# Substitutions in a minibinder against 5-formyltetrahydrofolate cyclo-ligase

This site on 5-formyltetrahydrofolate cyclo-ligase from Burkholderiaceae mixes arginines with tyrosines and aliphatic side chains. The chemical problem for a binder, here 64 residues long, is to cover the nonpolar surface without cutting charged groups off from both water and a partner.

Target sequence: MQTKNDPKRALRATLLASREAHNEHPARAALNEVLAARLAEVIDRYEVSCVGFYWPVAGEFDARAVLTQWLAADASRSAALPIVVQPHAPMVFHAWHAQSAMKTGRYRIPVPEDETVVVPELLLIPCVGFDADRFRLGYGGGYYDRTLAAWPDAKKPVTIGIAFEAGKCDALPREAHDVPLDGIVTEEKTY

Starting binder: MTLRELLESKIKEFGDDDDKFLMFLIDYLEKNPKARKEMKKIFEELGVQFEDLAVALAFLPKNN

This is the structural model for those sequences.
């Protein structure tokens, strides 16, 4: 264990520790409902046919119902979940739908048994924290950064962060080459 | 071996390999769900921040 006073590590630990209480708050169901509605509108605005999202870990917004409804509305649409193939490597996306058979992936995250690779046009990206300039704090593994840098198509996907306002920070530390997300959706607004 | 001795051994064994340490924590806490409080205390005593524990807990299935 090496760095212990890194501001991002302390901030991440704080945000993750508070996430359990936020998830159990009596108002959480109402926040989920508002966020789901806003997310559905944002996805439709981009007129894409393939969305990569994420399987929620504890405290994250669960986008599965949104994607299930989105898929049901147009048979030409597809959704996908990210797969950690190797530690520290770019992720790949495998096709998903509401009736997909699932297996346990790396970090105990469910992944589709169907290994059909897709290349999403829009990515829903979970945020441990974010700021008003659309910079994201993730879990520290750098998987989305690596995945975007090694994106298989010349056209990069639209990147939409998903968070609750409780994860908003004043200004995240950033480096000169960091790139903000194209948007961040919360229960209060779209950034 | 005590939990403290195990954690100290794994910190030394894995060094800067964050992925292996995270996987160890996930595996251990899945098998020992009541160890969270003791592990938090040990991390505080060792001068290690909660980040690794908080990340491991975020990946654990709740009741599944």
């Amino acid at each position: 264990m090496q760095t212990k006073n890194d501001p991002k590590r302390a901030l991440r630990a704080t945000l993750l520790a508070s996430r359990e209480a936020h998830n159990e708050h009596p108002a959480r169901a109402a926040l989920n409902e508002v966020l789901a509605a806003r997310l559905a509108e944002v996805i439709d605005r981009y007129e894409v046919s393939c969305v990569g999202f994420y399987w929620p870990v504890a405290g994250e917004f669960d986008a599965r119902a949104v994607l299930t409804q989105w898929l049901a509305a147009d048979a030409s649409r597809s959704a996908a979940l990210p797969i950690v193939v190797q530690p520290h490597a770019p992720m790949v996306f495998h096709a998903w739908h509401a009736q997909s058979a699932m297996k346990t992936g790396r970090y105990r995250i469910p992944v589709p048994e169907d290994e059909t690779v897709v290349v999403p046009e829009l990515l829903l990206i979970p945020c441990v924290g974010f700021d008003a300039d659309r910079f994201r704090l993730g879990y520290g593994g750098g998987y989305y950064d690596r995945t975007l840098a090694a994106w298989p198509d010349a056209k990069k996907p639209v990147t939409i962060g998903i968070a609750f306002e409780a994860g908003k920070c004043d200004a995240l530390p950033r480096e000169a080459h960091d790139v903000p997300l194209d948007g961040i959706v919360t229960e209060e607004k779209t950034y | 071996m005590t939990l403290r001795e195990l954690l100290e051994s794994k910190i030394k064994e894995f060094g800067d390999d964050d992925d292996k340490f995270l996987m160890f924590l996930i595996d251990y806490l899945e098998k020992n769900p009541k160890a969270r409080k003791e592990m938090k205390k040990i991390f505080e005593e060792l001068g290690v921040q909660f980040e690794d524990l908080a990340v491991a807990l975020a990946f654990l299935p709740k009741n599944n």

All structures and changes in binding below are predictions, not measurements. Each design is built on and compared with the reference, meaning the best design so far, initially the starting binder.

## Design 1: D16L, D27K, E51A

Computed binding goes down sharply with D16L, D27K and E51A. In the reference, binder D27 in helix 2 forms a salt bridge with target R108, E51 in helix 4 pairs with target R9 and R12, and loop residue D16 grazes target Q2. The variant cannot be placed reliably. Removing acids and setting a lysine against an arginine probably spoils the charge match, though no substitution is isolated.

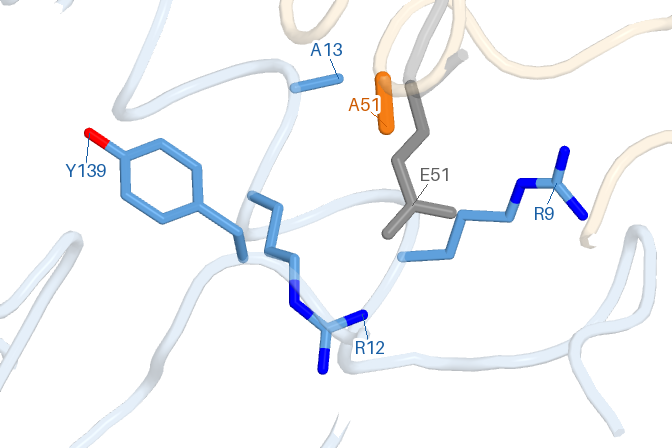
Binder E51A beside target R9 and R12, with the old side chain gray, the new one orange and target residues blue. The close-ups each come from a single predicted structure, whose polar contacts are dashed; some don't hold up in repeat predictions, and the text doesn't count them.

## Design 2: A58G

A58G alone is predicted to destabilize the complex severely. Binder A58, in helix 4, makes a backbone hydrogen bond with the target's own A58, and the variant has no dependable pose. Glycine could make the same bond, so the likelier cost is a more flexible helix or the missing methyl group.

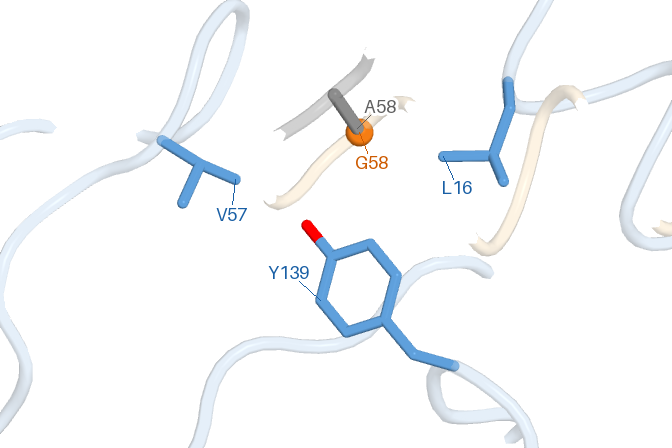
Binder A58G, laid onto the earlier pose, near target L16, V57 and Y139.

## Design 3: D19Y, M23I, E51Y

The design with D19Y, M23I and E51Y ranks far lower. Binder D19, in helix 2, normally rests on target P87, pairs with R106 and hydrogen-bonds to Y107, which binder M23 also touches. No convincing arrangement emerges afterward, plausibly because bulky neutral tyrosines cannot replace acids facing arginines.

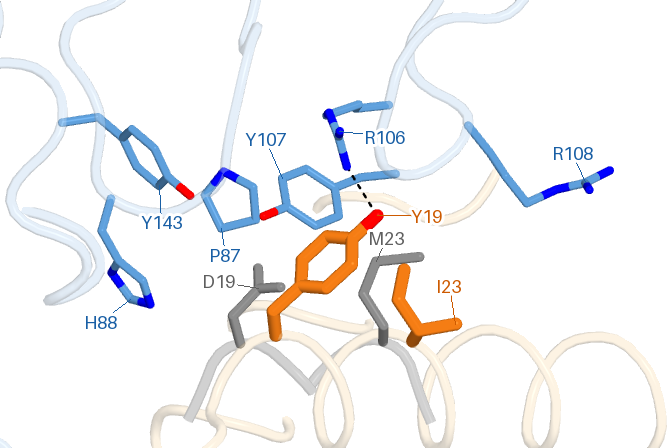
Binder D19Y and M23I with target P87, R106, Y107 and R108.

## Design 4: F59Y

F59Y leaves computed binding about level, so the reference keeps phenylalanine. Binder F59, in helix 4, sits among target V57, Y107, I109 and Y139, and tyrosine retains all but the Y139 contact. This patch seems to tolerate a hydroxyl without rewarding it.

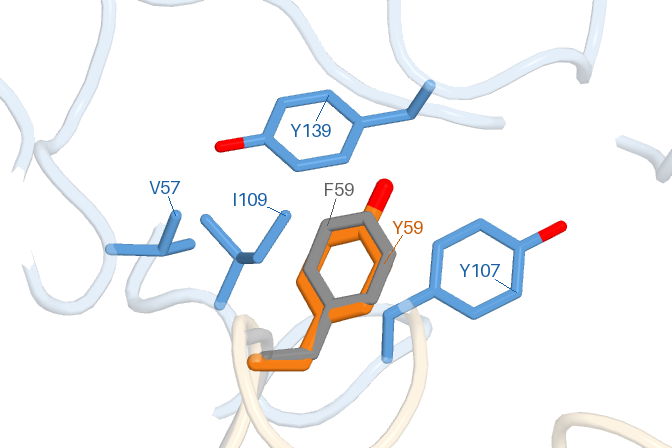
Binder F59Y among target V57, Y107, I109 and Y139.

## Design 5: D19F, L22W, D52W

Together, D19F, L22W and D52W are expected to hurt badly. They remove the acids paired with target R106 and R9 and enlarge binder L22, which lies against target Y107. The new placement is uncertain, and both lost charge and crowding could contribute.

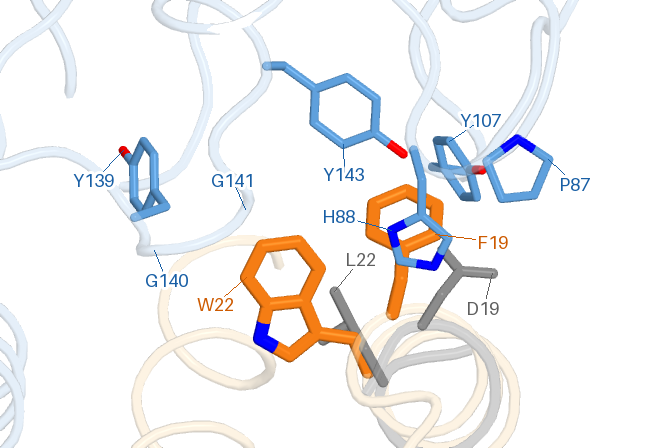
Binder D19F and L22W near target P87, Y107, Y139 and Y143.

## Design 6: L22V, V48I, E51V

L22V, V48I and E51V are predicted to weaken binding. Binder V48, in a loop, only brushes target M1, so the other positions are stronger suspects. Valine has less reach toward target Y107 than leucine and offers target R9 and R12 no charge. Without a trustworthy pose, the cause remains an inference.

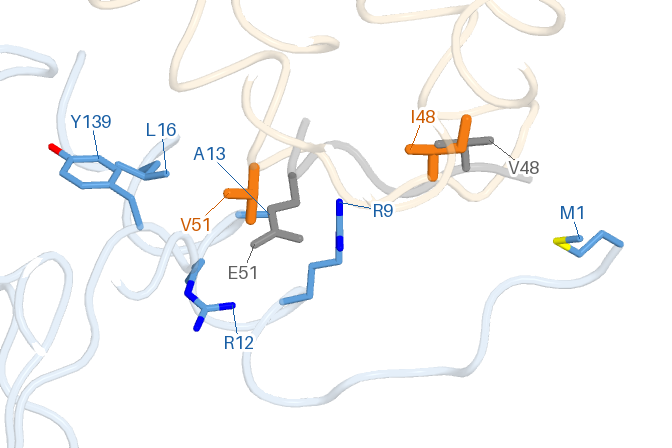
Binder E51V and V48I with target M1, R9 and R12.

## Design 7: G15W, M23F, G47D

With G15W, M23F and G47D, computed binding falls steeply. Beforehand, binder G15 shares a backbone hydrogen bond with target M1, binder G47 skims target K4, and binder M23 leans on target Y107. The variant's contacts are unresolved. Loop glycines often adopt shapes that strain other residues, and a rigid ring may fit worse than methionine.

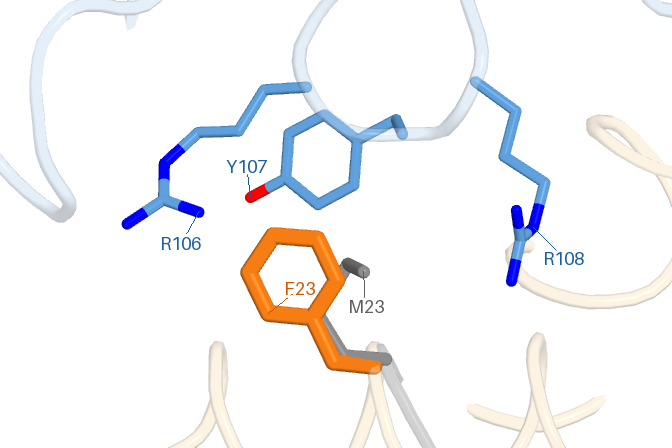
Binder M23F beside target R106, Y107 and R108.

## Design 8: D19L, F59I, K62V

Combining D19L, F59I and K62V is predicted to weaken binding greatly. The binder gives up the charges that pair with target R106 and E24, along with the ring that meets target V57, Y107, I109 and Y139. Any of these losses might explain why it finds no settled position.

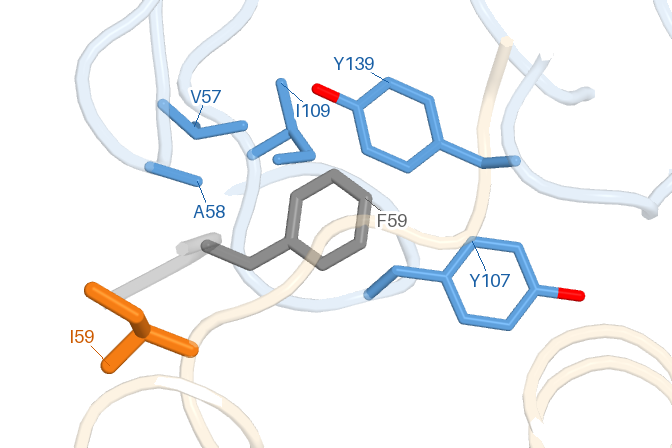
Binder F59I among target V57, Y107, I109 and Y139.

## Design 9: D18E

D18E ranks lower than the reference, still the starting binder. Binder D18, in helix 2, has no persistent target contact here, and the glutamate variant is not placed with confidence. The contacts do not explain this result.

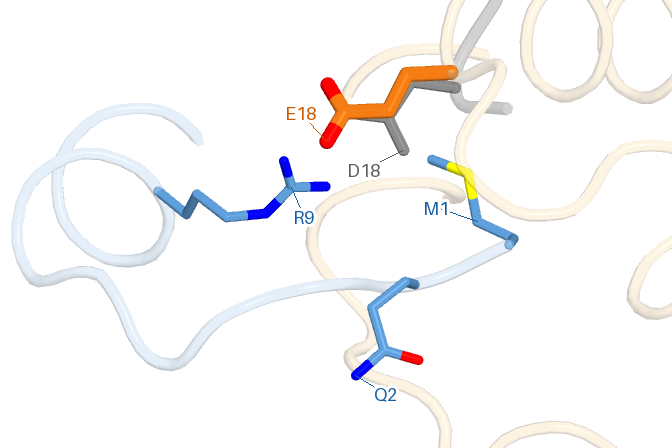
Binder D18E near target M1, Q2 and R9.

## Design 10: E51D, D52L, L57Y

Computed binding goes up with E51D, D52L and L57Y, and all three helix 4 substitutions enter the reference. The shorter acid at binder position 51 still pairs with target R9 and R12. Position 52 trades a salt bridge with target R9 for packing against target Q2, and binder Y57 reaches target E20, where leucine had no steady partner.

Elsewhere, binder V48 gains contact with target Q2, while binder F59 loses target I109. Adding packing while keeping the acid at 51 may account for the gain, but the credit cannot be divided.

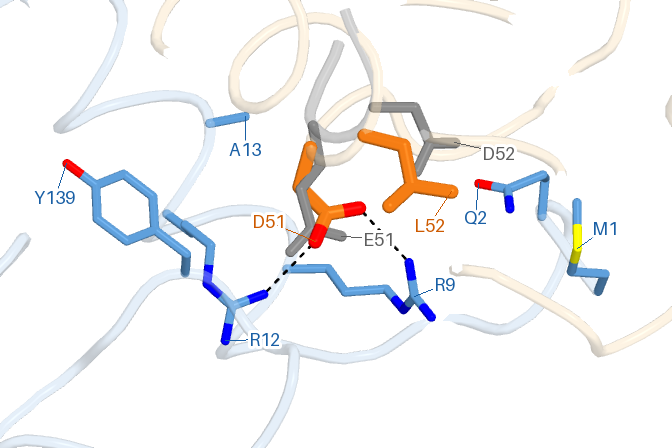
Binder E51D and D52L with target Q2, R9 and R12.

## Design 11: L22E, V55F, K62G

L22E, V55F and K62G are predicted to destabilize the complex strongly. In the new reference, binder L22 and V55 lie against target Y107 and Y139 respectively, while binder K62 lightly touches target N23 and A58. The variant lacks a clear pose. A charge against one ring and extra bulk against the other are plausible causes.

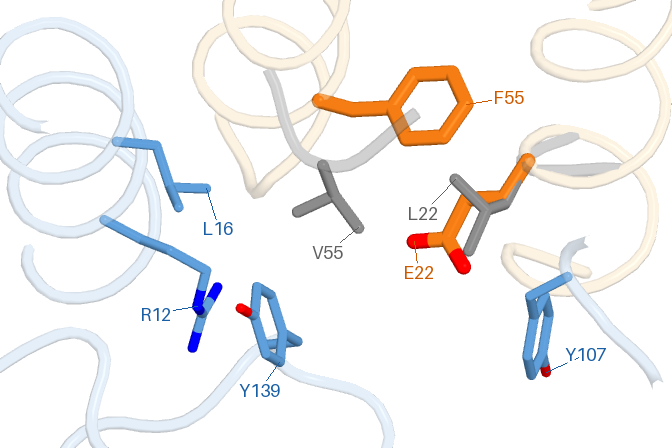
Binder L22E and V55F, laid onto the earlier pose, near target L16, Y107 and Y139.

## Design 12: D51S

D51S is expected to hurt. Serine still touches target R9 but loses the salt bridges to R9 and R12, and binder F59 regaining target I109 does not compensate. This isolated substitution suggests that the charge matters, consistent with the lower-ranked designs carrying alanine, tyrosine or valine here.

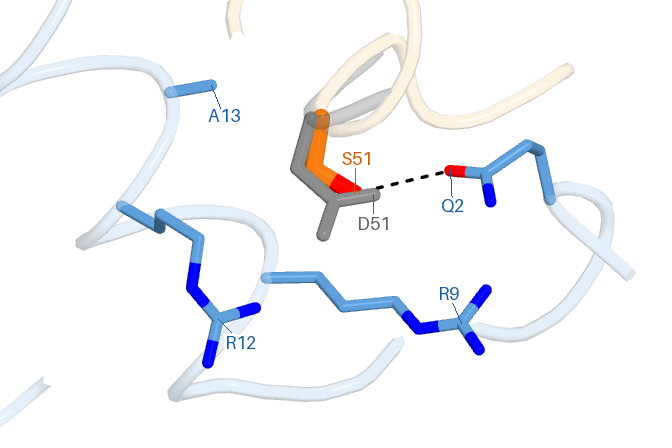
Binder D51S beside target R9, R12 and A13.

## Design 13: D18E

On the current reference, D18E is predicted to strengthen binding and is carried forward. In this background, binder D18 already touches target M1 and pairs with target R9, and E18 keeps only the salt bridge. The longer acid may reach R9 more comfortably now that binder D52 no longer competes for it, which could explain the contrast with design 9.

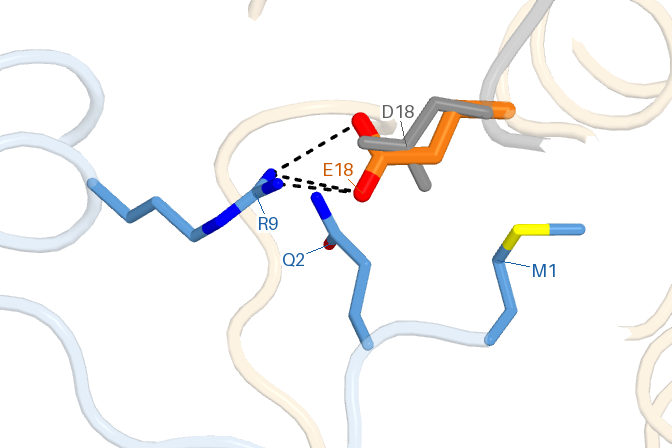
Binder D18E with target M1, Q2 and R9.

## Design 14: A58Y

A58Y sends computed binding far down. The reference still has its backbone hydrogen bond to target A58, whereas the variant cannot be positioned reliably. Where backbones approach this closely, tyrosine probably has no room. Taken with A58G, this suggests a need for a small, helix-favoring residue.

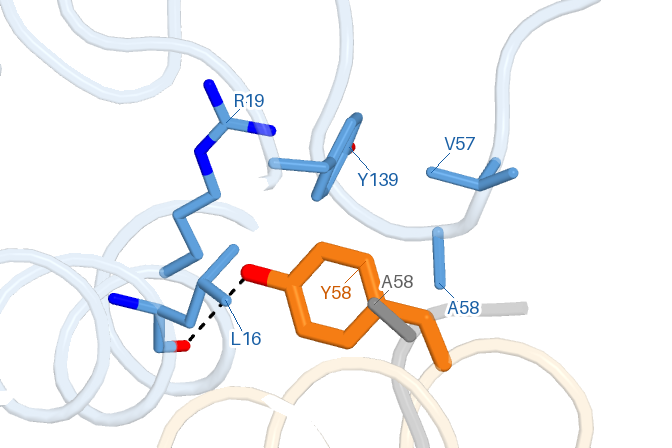
Binder A58Y near target L16, R19, V57 and A58.

## Design 15: F50A

F50A ranks far higher and becomes the reference. Binder F50, in the loop before helix 4, presses on target A13, while alanine only grazes target R9, A10 and A13. Neighboring binder Q49 gains a backbone hydrogen bond with target M1, so removing the ring may let the loop settle against the start of the target chain.

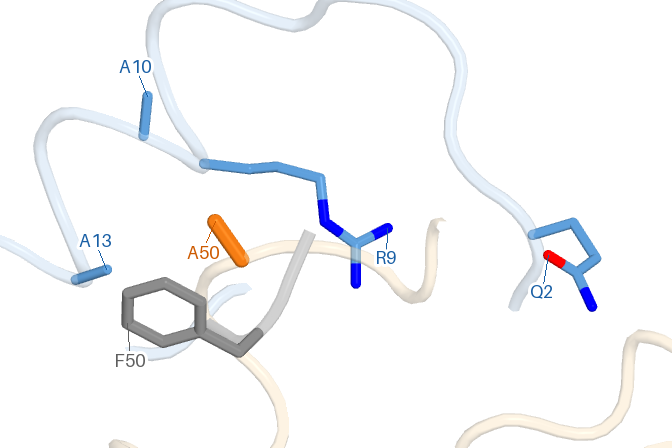
Binder F50A beside target R9, A10 and A13.

## The final design

The best design overall carries D18E, F50A, E51D, D52L and L57Y. It ranks far above the start, and its interface is predicted with confidence.

Final binder: MTLRELLESKIKEFGDDEDKFLMFLIDYLEKNPKARKEMKKIFEELGVQADLLAVAYAFLPKNN

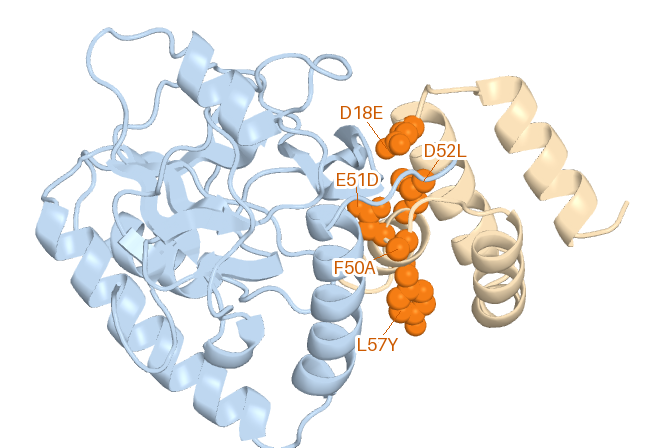
The whole final complex, with the target pale blue, the binder pale orange and side chains that differ from the start as orange spheres.

## What this target wants

The predictions favor acids facing the target's arginines. The clearest case is binder position 51, opposite target R9 and R12, while glutamate at 18 is favored only after the helix 4 substitutions. Binder D19 pairs with target R106, and binder D27 and E30 with target R108, although none is tested alone.

Nonpolar side chains cover the target's tyrosines: binder L22, M23 and I26 meet Y107, binder V55 meets Y139, and binder F59 spans both, with tyrosine at 59 ranking similarly. Binder L52 and Y57 add packing at target M1 and E20. Alanine is preferred at binder 58, where the backbones meet, and at 50, in the loop that hydrogen-bonds to target M1 and T3.

The predictions disfavor neutralizing position 51, placing glycine or a large ring at 58, and combinations that strip paired acids or add bulk or charge against the target's tyrosines.